Side-chain substitutions in a minibinder against a Nitrospira YHS domain-containing protein

The starting design is a 64-residue minibinder that lays two strands and neighbouring loops against a largely helical patch on its target, a YHS domain-containing protein from Nitrospira. All structures and binding effects here are computed, not measured, and may be mistaken.

Target sequence: MMEVFRRWVKVSVGISLLVGASLTLAGPAESGQFYERHGVAIDGFDPVAYFEDHKAVKGLPSLSHVYKGSTFLFASPAHLAVFVQTPERFTPQFGGFCAYGVAEGVKAAIAGDIWEVVEGKLYLNHDSMVQAKWKTGRSALLRAAQAKWPEVESSADVYP

Starting binder sequence: MLDVRERREPRDDGSIRIRHFVLVPRPDDPEPTYVLVIAIVRDGEPPRYRPDPGRRYREEDLAR

Structure prediction before any mutation:
Amino acid sequence: MMEVFRRWVKVSVGISLLVGASLTLAGPAESGQFYERHGVAIDGFDPVAYFEDHKAVKGLPSLSHVYKGSTFLFASPAHLAVFVQTPERFTPQFGGFCAYGVAEGVKAAIAGDIWEVVEGKLYLNHDSMVQAKWKTGRSALLRAAQAKWPEVESSADVYP
Amino acid sequence: MLDVRERREPRDDGSIRIRHFVLVPRPDDPEPTYVLVIAIVRDGEPPRYRPDPGRRYREEDLAR
Repeated sequence: MMEVFRRWVKVSVGISLLVGASLTLAGPAESGQFYERHGVAIDGFDPVAYFEDHKAVKGLPSLSHVYKGSTFLFASPAHLAVFVQTPERFTPQFGGFCAYGVAEGVKAAIAGDIWEVVEGKLYLNHDSMVQAKWKTGRSALLRAAQAKWPEVESSADVYP
Repeated sequence: MLDVRERREPRDDGSIRIRHFVLVPRPDDPEPTYVLVIAIVRDGEPPRYRPDPGRRYREEDLAR
């Protein structure tokens, strides 16, 4: 269960050597409450599109909104409007970090096209192999992720 | 698919203001309710969008 990210975690921990400078970890986790890449939440994927269009869609820089310190992008004015009205309907679970990773006790990056909506909740995962493991064990992994998220949420480390 | 009504209004400076009224169904209210996103479109520039999250509009408000 945890082996997918265990080797990865070991490598990341072994490389975290600091030189008294404070910024070797100027990663997405320190700029807002959601996973960020390239300065935007969930790598710029439109969080509404997963629900309304059943598709992973990149948003436009011109259609943006800051929510809980993270900049979200949208593919249309309509998506921007409904997000701003009720952002909690569309924001991903576990801060938009890899749901499988959270079940293993870590924050990990996601691919915005590796997603599912289950019972009105958006989950993102690292890649297609992780997504397959997540779907196979979803009930147990979801319970594990929910149990671990309060501690994991405060972690500054995000594994690529 | 979301229901969007648009109102395009030329401005004196040559730009166009576009109001995007987006239908937001409410279970407790049979009257249609809309929320607004404003865009300003200028030649040679991408549109800039601004939501108006605190205000709700009814059908009669869309007339002007």

On the binder's second and third strands, His20, Val22, Val35 and Val37 together cover target Pro77, Ala78 and Ala81. Among its loop residues, Leu2 lies against target Glu52, Ala78 and Val82, Tyr49 meets Ser62, Leu63 and Pro77, and Pro51 and Pro53 rest on Val84. Each candidate carries substitutions in the binder and is compared with the parent, the best design up to that point.

1. On this prediction, glutamate in place of Val35 would make binding weaker. The valine sits on the third strand against target Ala81, whereas the candidate has no reliable pose. A long, charged side chain probably fits poorly over that small nonpolar residue. The parent stays.

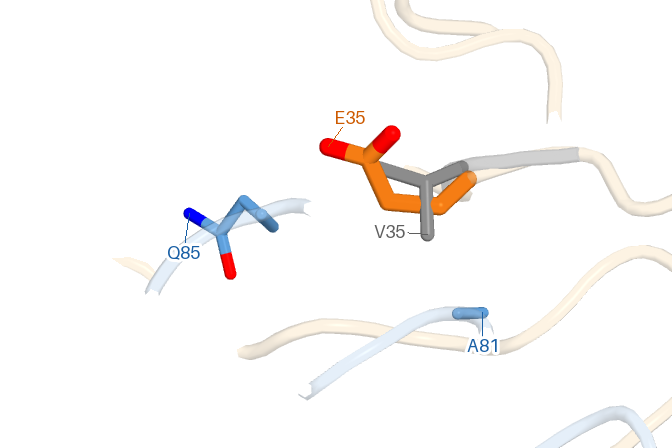
Glutamate in place of Val35 near target Ala81 and Gln85, with the old side chain gray, the new one orange and target residues blue. Dashes in these pictures mark polar contacts in a single prediction; only those that persist from model to model count as bonds in the text.

2. With valine in place of Leu2 and arginine in place of Tyr49, predicted binding is far worse than the parent's. No dependable pose emerges. Valine shortens the reach toward target Ala78 and Val82, and arginine brings charge beside Leu63, so either could be responsible. Neither is kept.

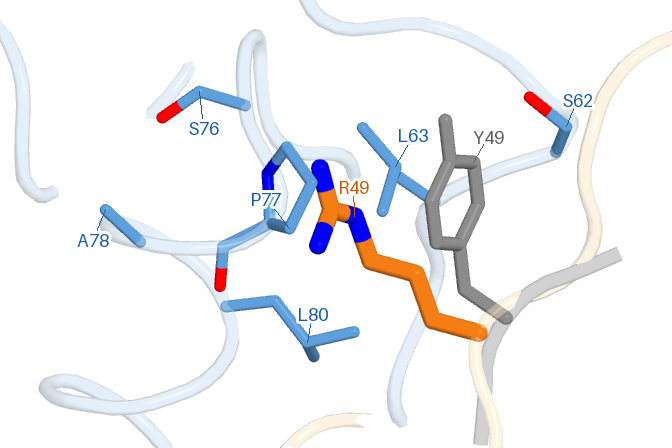
Arginine in place of Tyr49, laid onto the parent's pose near target Ser62, Leu63 and Pro77.

3. The expected consequence of isoleucine in place of Leu2 and phenylalanine in place of Tyr49 is greatly weakened binding. Both changes look conservative, yet the model cannot place the binder with confidence. Branching nearer the backbone at position 2 or the missing hydroxyl at 49 may matter. Both are discarded.

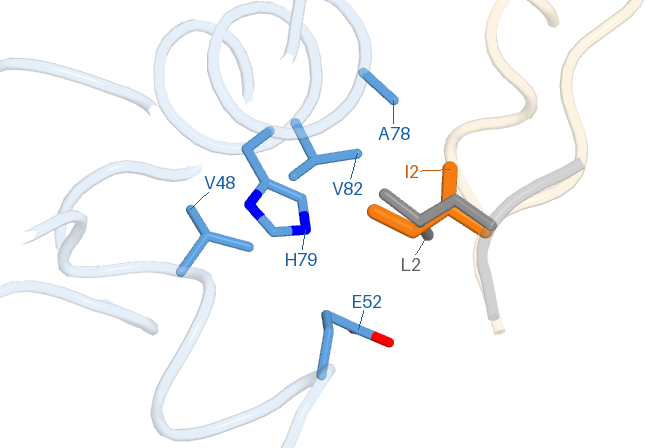
Isoleucine in place of Leu2 near target Glu52, Ala78 and Val82.

4. With tyrosine in place of Leu2 and glutamate in place of Ile38, modelled binding is stronger than the parent's. Tyr2 keeps leucine's contacts, adds target His79 and hydrogen-bonds to Glu52, plausibly suiting a nonpolar surface with an acidic edge. Position 38, on the third strand, has no lasting target contact before or after, though its contribution cannot be excluded. Binder Val37 gains target Leu80, while Tyr49 leaves Pro77 and forms a backbone-to-backbone hydrogen bond with Ser62. This candidate becomes the parent.

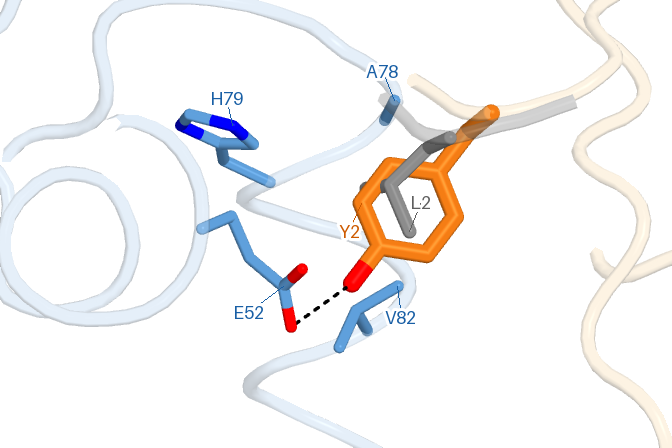
Tyrosine in place of Leu2 beside target Glu52, Ala78, His79 and Val82.

5. Threonine in place of Tyr49 and serine in place of Pro53 would, on this prediction, weaken binding. Thr49 hydrogen-bonds to the backbone of target Ser62 but loses the ring's packing on Ser62 and Leu63. Ser53 gives up a glancing contact with Gln85. Binder Gly54 gains a backbone hydrogen bond to Gln85, but Pro51 leaves Leu80 and Val84. The lost packing seems to outweigh the new bond, and the parent stands.

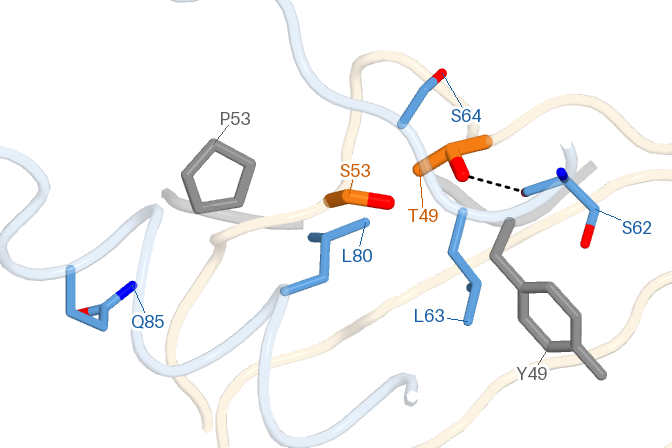
Threonine in place of Tyr49 and serine in place of Pro53, with target Ser62, Leu63, Leu80 and Gln85.

6. After phenylalanine in place of Tyr2 and tryptophan in place of Arg50, computed binding is worse than the parent's. Phe2 packs on the same four target residues but cannot hydrogen-bond to Glu52. Loop position 50 makes no steady contact in either form. This suggests a role for the hydroxyl, although tryptophan could act indirectly. The pair is dropped.

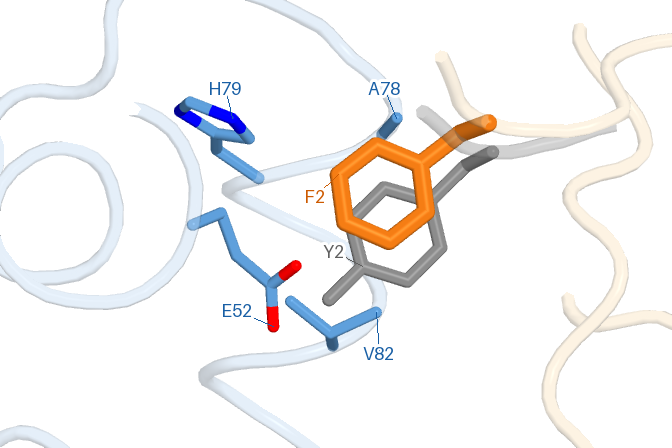
Phenylalanine in place of Tyr2 beside target Glu52, Ala78, His79 and Val82.

7. Glutamine in place of His20, together with phenylalanine in place of Arg50, is predicted to weaken binding sharply. The candidate's pose is uncertain. Histidine's flat ring lies on target Pro77, and a flexible amide may replace it poorly, but the change at 50 remains a possible cause. The parent is retained.

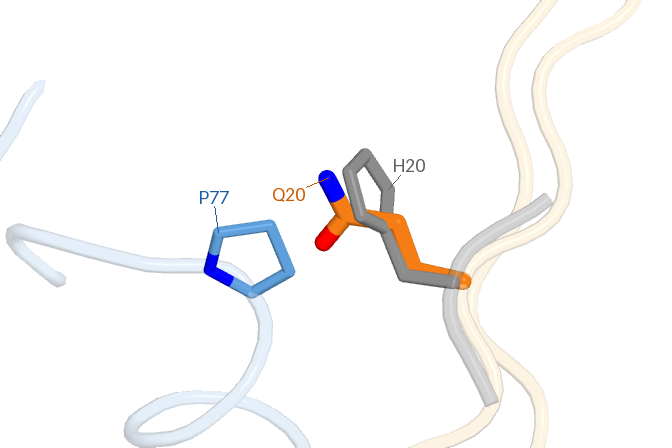
Glutamine in place of His20, laid onto the parent's pose beside target Pro77.

8. With methionine in place of Tyr2 and valine in place of Tyr49, binding is expected to be much weaker than the parent's. No reliable pose is found. Two aromatic rings disappear at once, along with the hydroxyl that can engage target Glu52, so their separate costs are unknown. Both tyrosines stay.

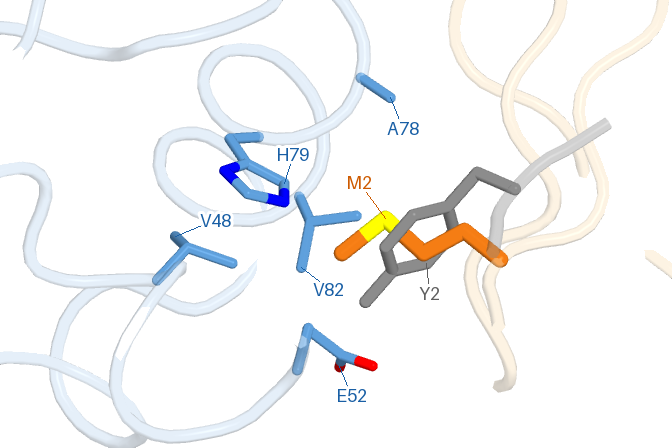
Methionine in place of Tyr2 near target Glu52, Ala78, His79 and Val82.

9. On this prediction, aspartate in place of Tyr2 and phenylalanine in place of Tyr49 would make binding far weaker. The binder has no convincing placement. Aspartate offers little packing surface and may repel target Glu52, while the effect of Phe49 is again entangled with a change at position 2. Neither carries forward.

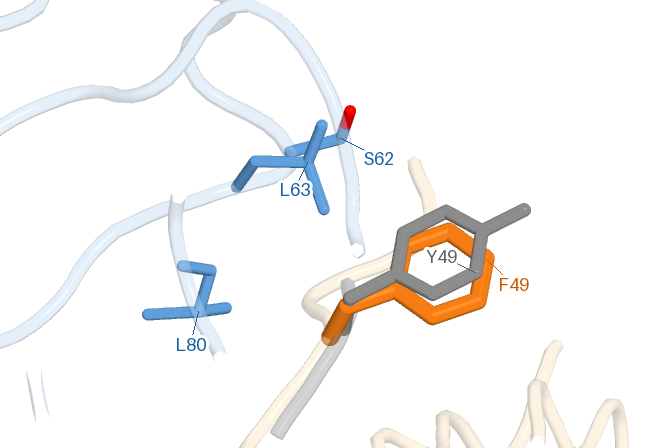
Phenylalanine in place of Tyr49 near target Ser62, Leu63 and Leu80.

10. After threonine in place of Val35, predicted binding is better than the parent's. Threonine has nearly valine's shape, keeps its packing on target Ala81 and Gln85, and adds a hydrogen bond to Gln85. Binder Val24 also gains contacts with Ala81 and Val82. Comparison with the earlier glutamate suggests that this position accepts polarity when it is compact and uncharged. This candidate becomes the parent.

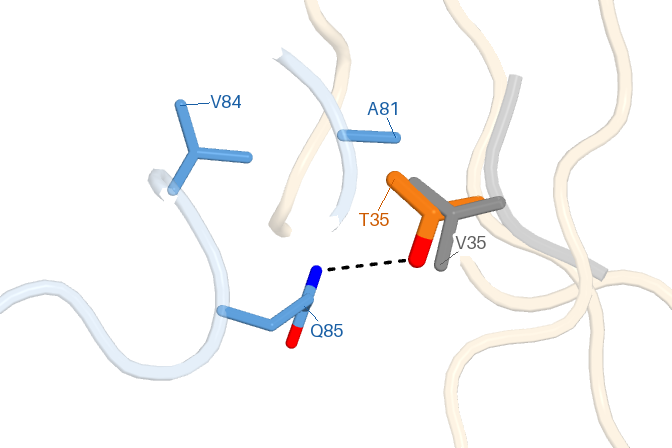
Threonine in place of Val35 beside target Ala81, Val84 and Gln85.

11. The computed consequence of valine in place of both Tyr2 and Thr35 is greatly weakened binding. The side chains that hydrogen-bond to target Glu52 and Gln85 from these positions are gone, and no trustworthy pose remains. Val35 allows a defined pose in the previous parent, so that loss points to Val2. The parent is unchanged.

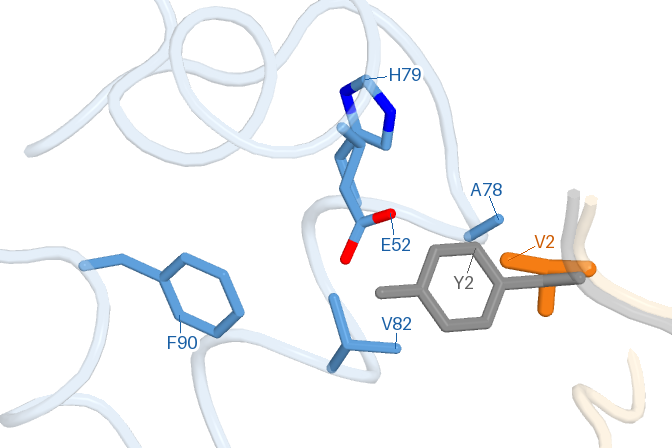
Valine in place of Tyr2 near target Glu52, Ala78 and Val82.

12. With leucine in place of Val22 and asparagine in place of Pro51, modelled binding is far weaker than the parent's. The pose is unresolved. Leucine may crowd the close fit over target Ala78 and Ala81, and asparagine puts a polar amide where proline meets Leu80 and Val84. Both are set aside.

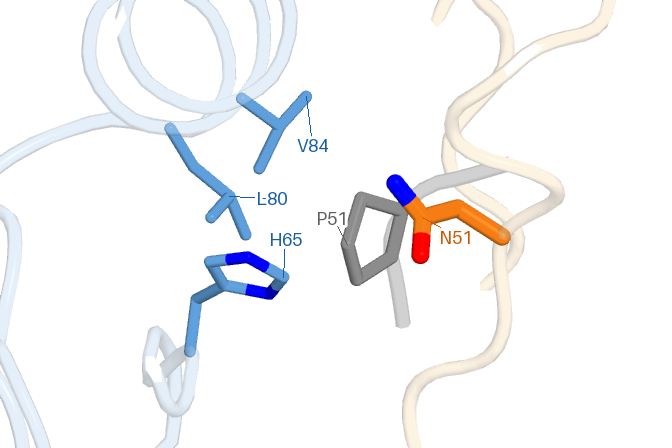
Asparagine in place of Pro51, laid onto the parent's pose near target His65, Leu80 and Val84.

13. Alanine in place of Val24 and phenylalanine in place of Arg48 would make binding much weaker, on this prediction. Loop residue Val24 packs on target Ala81, Val82 and Gln85, whereas alanine only grazes Gln85. Phe48 packs on Ser62, which arginine merely brushes, but binder Tyr49 trades its packing on Ser62 for Pro77. Lost coverage of the helix is a plausible cause. The parent remains.

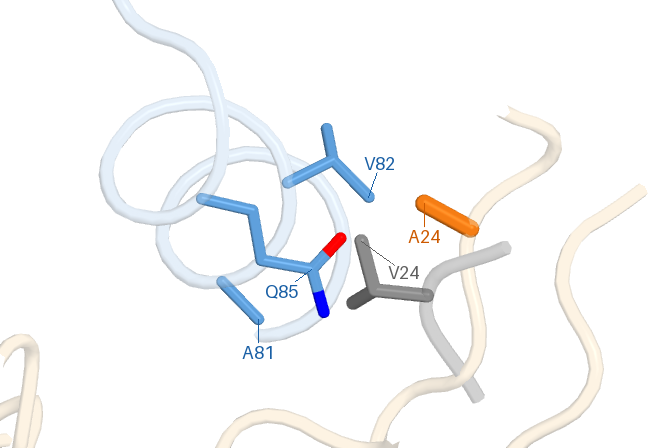
Alanine in place of Val24 near target Ala81, Val82 and Gln85.

14. After isoleucine in place of Tyr2 and arginine in place of Pro51, expected binding is far worse than the parent's. The model settles on no firm pose. Isoleucine cannot hydrogen-bond to target Glu52, and arginine brings bulk and charge to nonpolar Leu80 and Val84. Either might be costly, and neither is adopted.

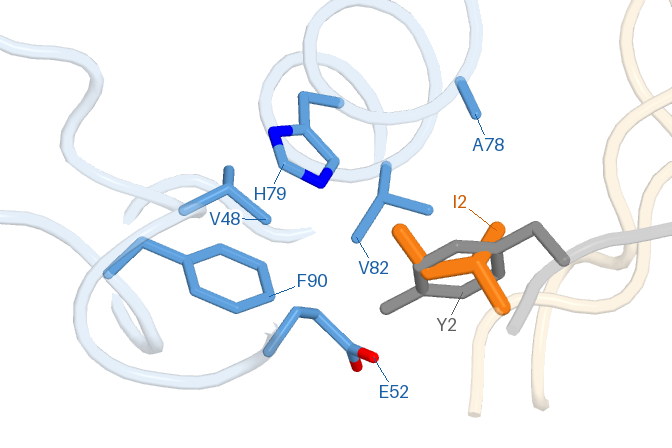
Isoleucine in place of Tyr2 near target Glu52, Ala78 and Val82.

15. The predicted consequence of leucine in place of Val24 and alanine in place of Pro51 is strengthened binding. Leu24 keeps target Ala81 and Val82 but leaves Gln85, while Ala51 keeps Val84 but leaves Leu80. These contacts do not explain the gain. Leucine may fit more snugly, or alanine may let the loop relax. Both pass into the new parent.

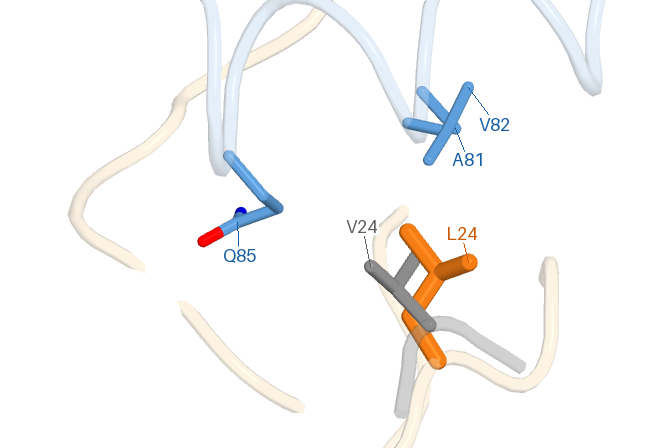
Leucine in place of Val24 near target Ala81, Val82 and Gln85.

16. With leucine in place of His20 and serine in place of Arg56, computed binding is weaker than the parent's. Leu20 still packs on target Pro77, but Ser56, in a loop, loses arginine's packing and hydrogen bond with Gln85, probably for lack of reach. A backbone hydrogen bond to Gln85 shifts from binder Pro53 to Arg55. Binder Ala51 gains Leu80 and Pro53 gains His65, while Tyr49 loses its packing on Ser62. The substitutions' effects cannot be separated, and the parent stands.

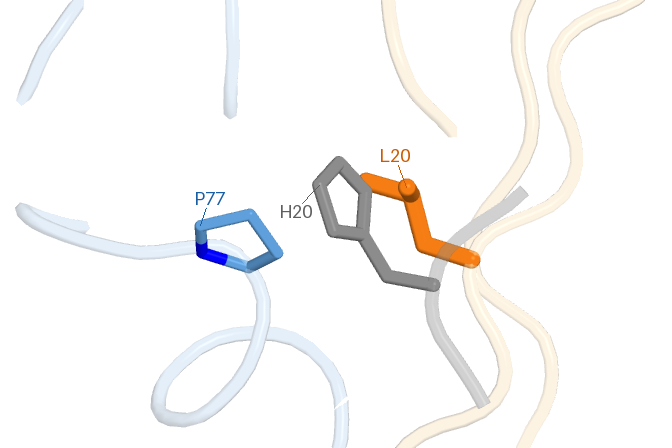
Leucine in place of His20 beside target Pro77.

The best design overall is candidate 15, carrying Tyr2, Leu24, Thr35, Glu38 and Ala51. It is predicted to bind far better than the starting design, with a confidently modelled interface.

Final binder sequence: MYDVRERREPRDDGSIRIRHFVLLPRPDDPEPTYTLVEAIVRDGEPPRYRADPGRRYREEDLAR

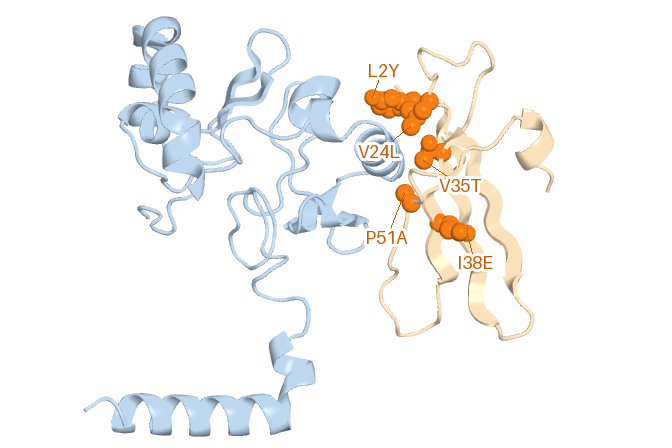
The final complex, with the target pale blue, the binder pale orange and side chains that differ from the start as orange spheres.

The predictions favor close packing over the target's helical face from Pro77 to Val84, bordered by hydrogen bonds. On the binder, that means His20 against Pro77, compact valines at 22 and 37, leucine at 24 over Ala81 and Val82, and a small nonpolar residue at 51 against Val84. At the edges, they favor Tyr2 for Glu52, Tyr49 for Ser62 and Leu63, and Thr35, Arg56 and the Pro53 backbone for Gln85.

They disfavor glutamate at 35 and, more tentatively, replacing either tyrosine, shrinking 24 or 56, enlarging 22, or putting polar bulk at 51. Most of these preferences rest on paired substitutions, and the clearest single lesson is the small, neutral hydrogen-bonding side chain at position 35.